User: The target is a holin from Bacillota, possibly just one domain of the protein. What site does the binder cover?

Target sequence: MDFLQFFGYIRQFNADVAIIGAAVWGINLLLRKTLLKNLKKSKLATFLPFLLGALLYTAYAAAVSGPAGMDWNSALSAGITCGSLATVIQVVYEQFTTGDESVGMRAACIKALLADYGEISDETAVELEQAVTEENSDRALELLKEIAGEMMAGTLYSLLCRTLNSLSN

Starting binder sequence: SEEEKEEEDKAEAMAAFFTLLLQQFGPDDPRVIKLLALFAFAAAKNKDNPSYREAFKKVLKFYLKRKSQ

Predicted complex (target, then binder):
């Protein structure tokens, strides 16, 4: 399952932050299904991951180092980072559960990646996508030189290849 | 609306996390590349939401500046 692949990805960060961030995400998901269904929408639901992150990470740090031995400012900061990670996990979960990537979606990603260099036509984006997929570097670089110039074409080609391969795998 | 603010908060959190990873691991780290790709994918899926588009543009510009150094 694609979600297990994502968990392998987050394990590559700080293990404490990754594990606690995933726990925050799971707790928040459960609360949204049960307790928060009975409550009106509020700003509490938006800030809940950050509150849970702060609570769980400071409890973890106190358990490991003792309350007197821990840096409370660092623990609270790491807890907020856990809340941010839980939010990232939710965004990624939504992308994986909403369907498969299509050729049109890959072209849309290319337009997003090149947006600073101007509005890229759908036709050009599809042609770039095909050139990247076929590993036709000569054609891809030709198009990228027209869009962004010779200085950036190589960097952008490498970027497109790496990002699209990360999504397509 | 509440929905738009929630999406703005998500986009900002993702951008902040990306910036942290980029500063810590550099532009060639596969974890940084994977997150950039996921952010691009999210921006493409939410093309009608300016919060994702603007957040992604800032992040990509910062990434490319670091990559060129």
């Amino acid at each position: 399952m694609d979600f297990l692949q994502f968990f392998g990805y987050i394990r590559q960060f700080n293990a404490d932050v990754a594990i606690i961030g995933a726990a925050v995400w799971g707790i928040n998901l459960l609360l949204r299904k049960t307790l928060l269904k009975n409550l009106k929408k509020s700003k509490l639901a938006t800030f809940l991951p950050f509150l849970l992150g702060a609570l769980l990470y400071t409890a973890y740090a106190a358990a490991v180092s003792g309350p007197a031995g821990m840096d409370w400012n660092s623990a609270l900061s790491a807890g907020i980072t856990c809340g941010s990670l839980a939010t990232v996990i939710q965004v990624v979960y939504e992308q994986f559960t909403t369907g498969d990537e299509s050729v049109g979606m890959r072209a849309a990603c290319i337009k997003a990646l090149l947006a600073d260099y101007g509005e890229i036509s759908d036709e050009t984006a599809v042609e770039l996508e095909q050139a990247v997929t076929e590993e036709n570097s000569d054609r891809a670089l030709e198009l990228l030189k027209e869009i962004a110039g010779e200085m950036m074409a190589g960097t952008l080609y490498s970027l497109l290849c790496r990002t699209l391969n990360s999504l397509s795998n | 609306s509440e929905e738009e603010k929630e999406e703005e908060d998500k986009a900002e959190a993702m951008a902040a996390f990306f910036t942290l990873l980029l500063q810590q691991f550099g532009p060639d780290d596969p974890r940084v590349i994977k997150l950039l790709a996921l952010f691009a994918f999210a921006a493409a899926k939410n093309k009608d939401n300016p919060s994702y588009r603007e957040a992604f543009k800032k992040v990509l510009k910062f990434y490319l500046k670091r990559k060129s150094q």

Expert: The binder, a miniprotein of three helices, lies against a mostly helical surface. Its first helix meets target F13, T46, V88 and V91, its second reaches Y9, C109 and L167, and its third touches A112, L113 and L159. All structures and binding effects here are computed estimates, untested by experiment.

User: What does A37W do in the binder's second helix?

Expert: Computed binding goes down sharply. Alanine sits against target T163 and L167, whereas the tryptophan design has no reliable docking position. The large ring probably cannot fit where a methyl group does. The starting design remains the baseline.

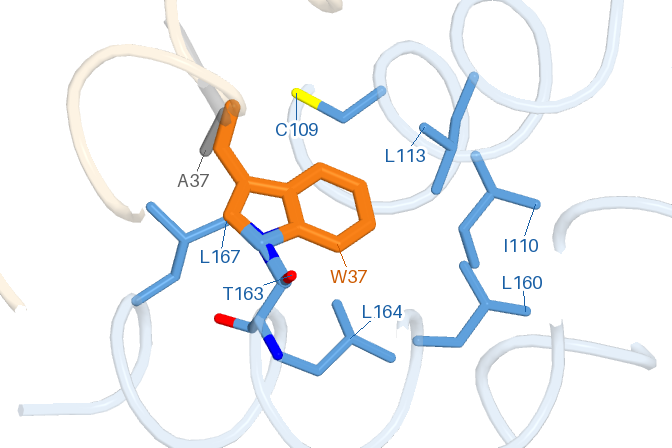
A37W near target L113, T163 and L167, with the old side chain gray, the new one orange and target residues blue. These views use one predicted model apiece and draw its polar contacts as dashes; the text follows the consensus of the predictions, so the two can differ.

User: How about D29E/I33A?

Expert: The pair is disfavored by the calculation and is dropped. Binder D29, in a loop, only grazes target R162, while I33 rests against it. Shrinking the isoleucine may remove useful packing, but the model cannot place this design confidently, and the mutations' effects cannot be separated.

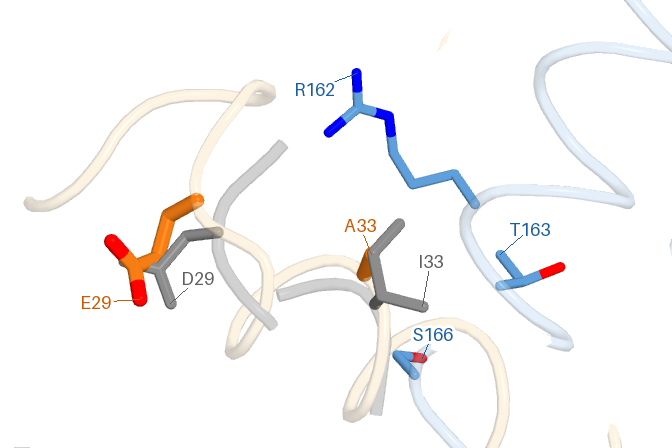
I33A and D29E near target R162, T163 and S166.

User: And F56Y, in the third helix?

Expert: This design is less likely to bind, by the model. Phenylalanine lies against target A112 and L113, and with tyrosine no dependable arrangement emerges. The added hydroxyl may be poorly accommodated beside those nonpolar side chains. The baseline keeps F56.

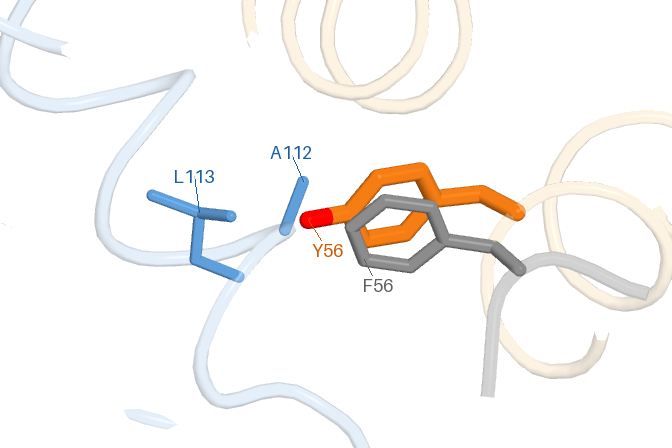
F56Y beside target A112 and L113.

User: What happens with F41M, in the second helix?

Expert: Computed binding goes up, making this the baseline. Phenylalanine touches target Q95, E101, M105 and C109. Methionine keeps M105 and C109 but trades the polar neighbors for M1 and L167. Its flexible chain plausibly settles better among these hydrophobic residues than a rigid ring does.

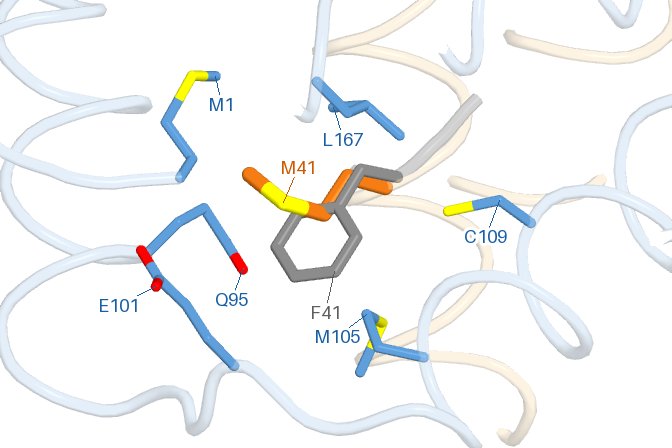
F41M among target M1, Q95, E101, M105, C109 and L167.

User: What about L60V/K61R, in the third helix?

Expert: The calculation favors the pair, and both are carried forward. Valine preserves leucine's contact with target L113. Where lysine simply leans on target D116, arginine forms a salt bridge. That charge pairing is a plausible contributor, though neither mutation is assessed alone.

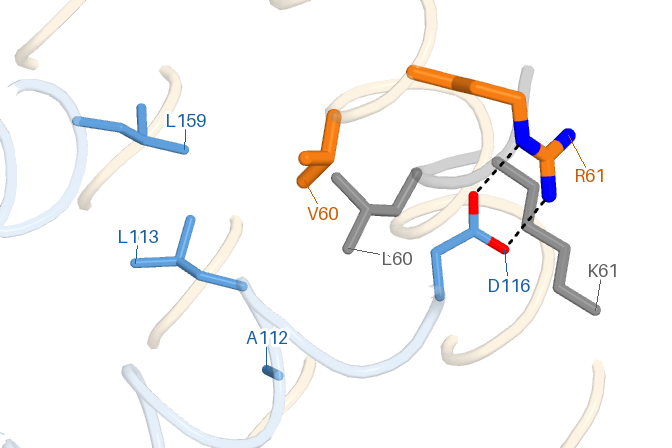
L60V and K61R near target A112, L113, D116 and L159.

User: How does L20R fare in the first helix?

Expert: Computed binding is essentially unchanged. Leucine scarcely reaches target T81, while arginine donates a hydrogen bond to it. The bond may only repay the cost of taking a charged group partly out of water. L20 stays.

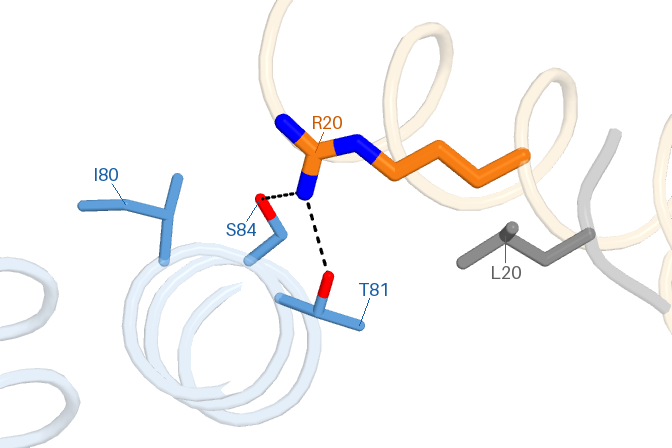
L20R near target I80, T81 and S84.

User: And L35M, in the second helix?

Expert: The design is about as likely to bind as the baseline, by the model, and is not adopted. Leucine touches target F6. Methionine instead meets target Y9 and V88, with a backbone hydrogen bond to Y9, while binder F39 loses V88. This looks like an even exchange of contacts.

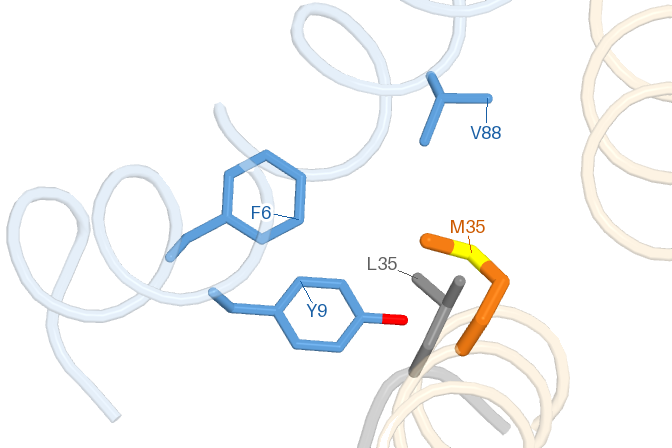
L35M near target F6, Y9 and V88.

User: What comes of A13M/A37G/F39L/V60S?

Expert: The calculation strongly disfavors it, so the baseline stands. Binder positions 13 and 39 lose their hold on target T87 and V88, respectively, and glycine at 37 hardly reaches target T163 and L167. Serine at 60 replaces packing on target L113 with a hydrogen bond to its backbone. Lost nonpolar contact and glycine's tendency to weaken helices could both contribute.

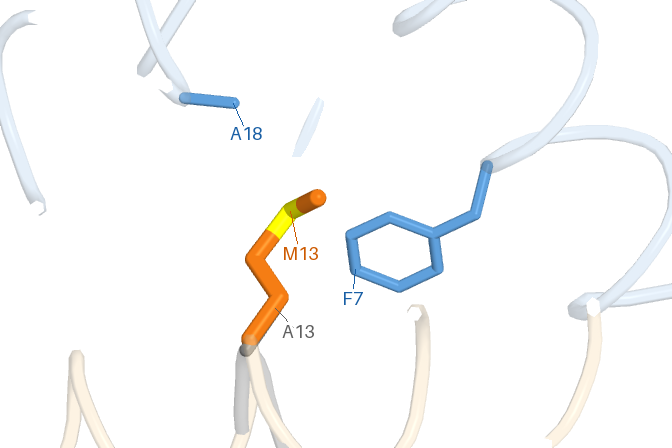
A13M with target F7 and A18, the old binder overlaid on the new pose.

User: What about E6L/K10F/I33S/M41H?

Expert: By the model, this design is far less likely to bind, and it is discarded. In the baseline, binder E6 forms a salt bridge with target R32, while binder K10, I33 and M41 rest on target T87, R162 and L167, respectively. The variant has no trustworthy pose. Removing charges and making packing residues polar could both hurt, but no single cause stands out.

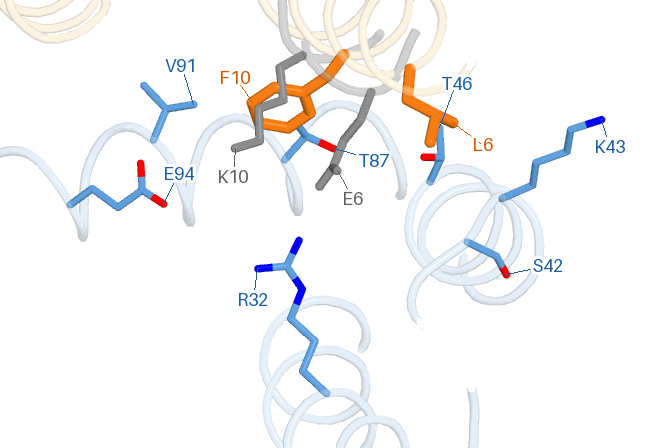
K10F and E6L near target R32, T87, V91 and E94, the variant overlaid on the earlier design's pose.

User: How does E12F/L35M/A42V/Y63W compare?

Expert: It is more likely to bind, by the model, and becomes the baseline. Phenylalanine at 12 reaches target F50, where glutamate has no stable partner. Valine at 42 fits against target V91 and F96, whereas alanine only skims V91 and Q95. Residue 35 shifts from target F6 to V88, and residue 63 stays on target L159. Since L35M alone is neutral, the added hydrophobic contact at 12 and 42 is an appealing explanation, though neither is isolated.

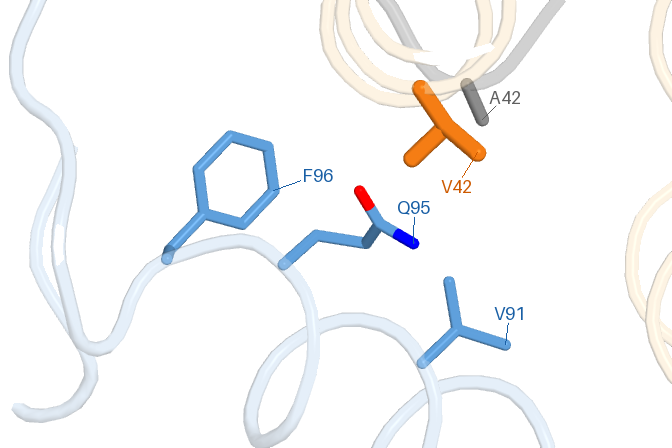
A42V beside target V91, Q95 and F96.

User: What does K5E/L20R do to the first helix?

Expert: Computed binding goes down, and the pair is left out. Glutamate loses lysine's hydrogen bond to target T46. Leucine at 20 now lies on target I80 and T81, and arginine exchanges that packing for a hydrogen bond to target S77. The earlier neutral L20R result casts suspicion on K5E, but the baseline has changed since then.

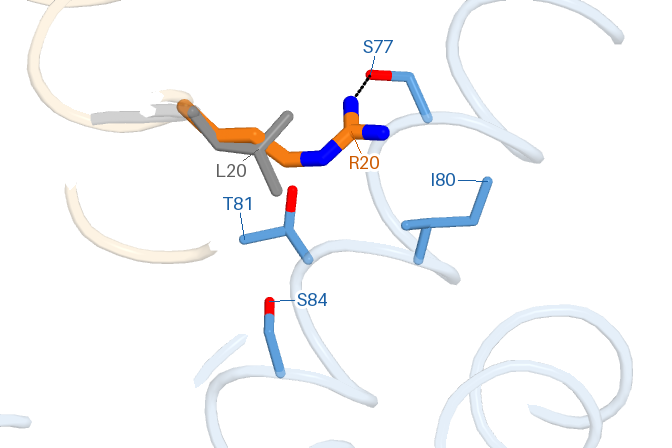
L20R near target S77, I80, T81 and S84.

User: And F17Y/L21V/I33L/R61L?

Expert: This combination is disfavored by the calculation and goes no further. Tyrosine at 17 keeps target T81, L85 and V88 but swaps F13 and S84 for I10. Binder residues 21 and 33 still touch target F13 and R162, respectively. Leucine at 61 gives up the salt bridge to target D116. Either that loss or the shifted ring could matter.

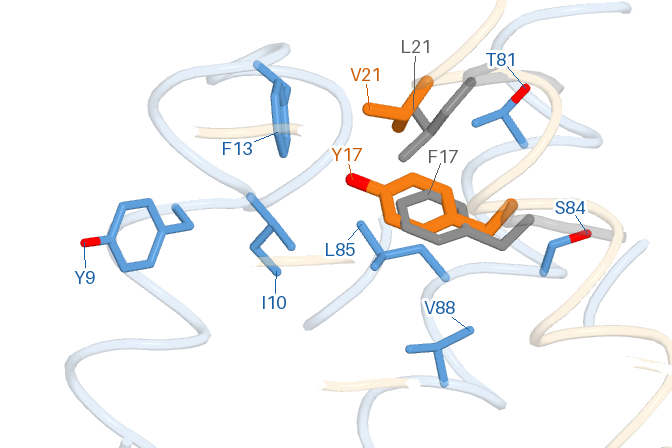
F17Y and L21V near target I10, F13, T81, S84, L85 and V88.

User: What about F56L/W63Y, in the third helix?

Expert: The calculation shows no real preference, so the baseline holds. Leucine covers target A112 and L113 as phenylalanine does, and tyrosine replaces tryptophan against target L159. Taken with F56Y, this suggests that position 56 needs nonpolar character more than an aromatic ring.

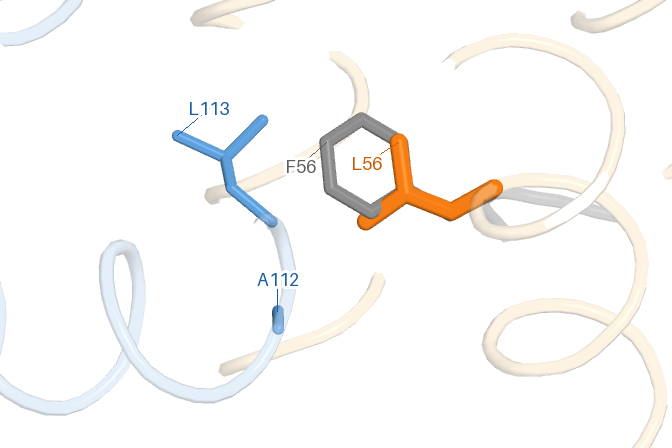
F56L beside target A112 and L113.

User: How does D9G/K57R turn out?

Expert: Computed binding stays about level, and neither mutation is kept. Glycine gives up aspartate's hydrogen bond to target T46, and binder K5 loses its own. Arginine at 57 retains lysine's contacts with target A115 and D116 and adds a salt bridge to D116. The changes may offset each other, or each may matter little.

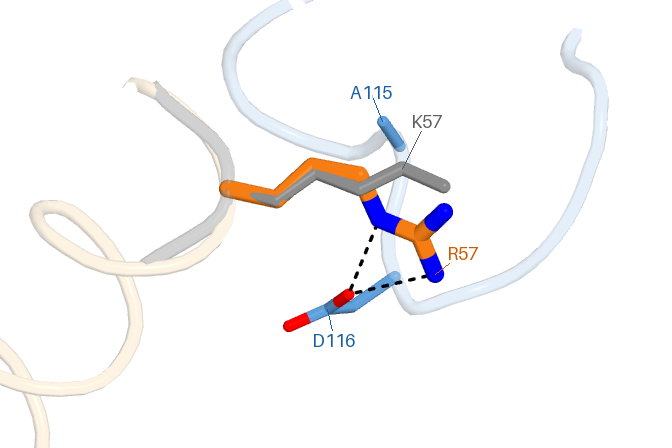
K57R beside target A115 and D116.

User: What happens with A13N/M14F/M35S/K67R?

Expert: The design is less likely to bind, by the model, and is set aside. Asparagine at 13 adds a hydrogen bond to the target's T46 backbone, and phenylalanine at 14 extends from target V91 to V88. Serine at 35 trades packing on V88 for a hydrogen bond to target Y9. Residue 67, formerly just brushing target T155, bonds to S158 but brings its positive charge near R162. Repulsion and lost packing may outweigh the new bonds.

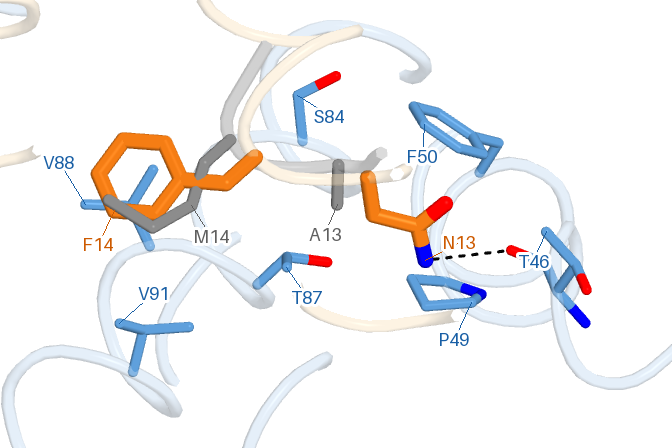
A13N and M14F near target T46, F50, T87, V88 and V91.

User: And L20Y/P27L/I33L/L38V?

Expert: The calculation rates it about equal to the baseline, which is retained. Tyrosine at 20 keeps target T81, loses I80 and hydrogen-bonds to N14. Loop residue 27 loses a marginal contact with target R162, while residue 33 stays against it. Valine at 38 holds target M1 and F6 but no longer reaches V92 or F96. The contacts do not clearly explain why those losses are tolerated.

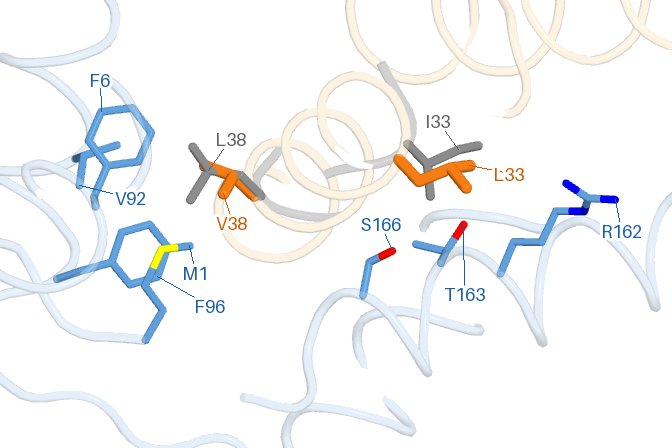
L38V and I33L near target M1, F6, V92, F96 and R162.

User: What is the effect of D28S/L36H?

Expert: Computed binding goes down steeply, and the baseline keeps both original residues. Binder D28 holds target R162 from a loop, through a salt bridge and a backbone hydrogen bond; serine makes neither. Histidine at 36 replaces leucine's packing on target T163 with a hydrogen bond, and binder A37 loses T163. The missing charge pair and the polar ring are both plausible causes.

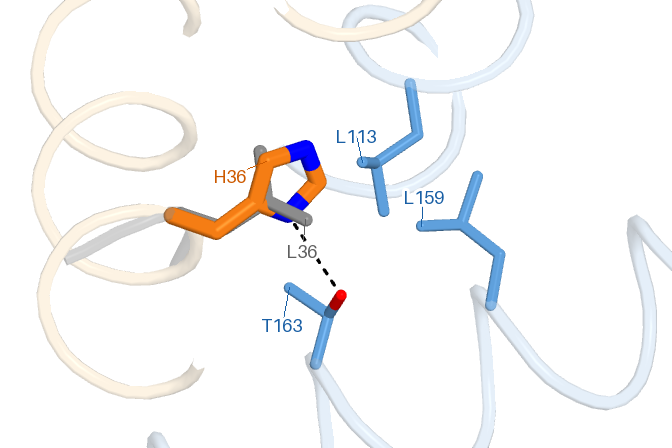
L36H near target L113, L159 and T163.

User: How about M35I/R61A?

Expert: The calculation disfavors this pair, and it is not carried forward. Isoleucine leaves methionine's place on target V88 and only grazes F6, I10 and F13. Alanine cannot form arginine's salt bridge with target D116. Both designs that remove R61 fare worse, which suggests it is useful, although each carries other mutations.

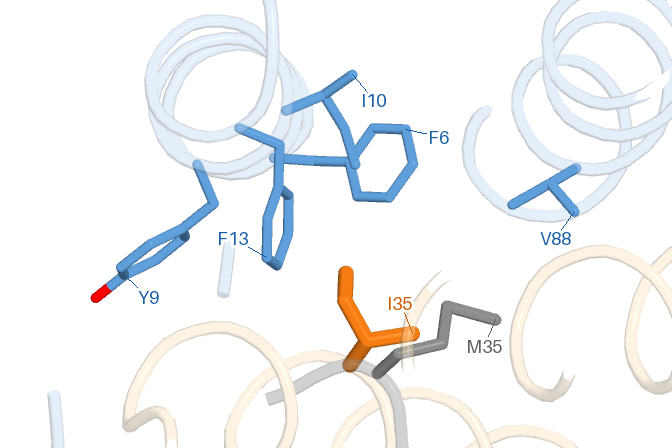
M35I near target F6, Y9, I10, F13 and V88.

User: Which design is best overall?

Expert: The one carrying E12F/L35M/F41M/A42V/L60V/K61R/Y63W. It has a confidently modeled interface and is far more likely to bind than the starting design, by the model.

Final binder sequence: SEEEKEEEDKAFAMAAFFTLLLQQFGPDDPRVIKMLALFAMVAAKNKDNPSYREAFKKVVRFWLKRKSQ

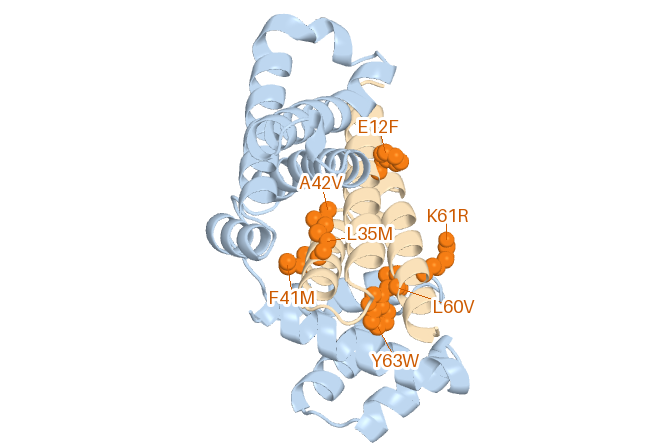
The final complex, with the target pale blue, the binder pale orange and side chains that differ from the start as orange spheres.

User: What does this target want from a binder?

Expert: The predictions favor a broad hydrophobic face with well-placed charges beside it. In the binder's second helix, the clearest single-mutation evidence supports small alanine at 37, against target T163 and L167, and flexible methionine at 41, near M105 and C109. Binder M35, L36, L38 and V42 extend that nonpolar surface.

In the first helix, the favored design puts phenylalanine at 12 against target F50, and at 17 against target F13, L85 and V88. In the third, position 56 suits phenylalanine or, apparently, leucine beside target A112 and L113. Valine serves at 60, and either tyrosine or tryptophan at 63. The charge pairs to preserve appear to be binder D28 with target R162 and binder R61 with target D116, though that evidence comes from combined mutations.

The predictions argue against a bulky residue at 37 or tyrosine at 56, and more tentatively against polar residues at 35, 36, 41 and 60. On this surface, they give little support to trading hydrophobic packing for a new hydrogen bond.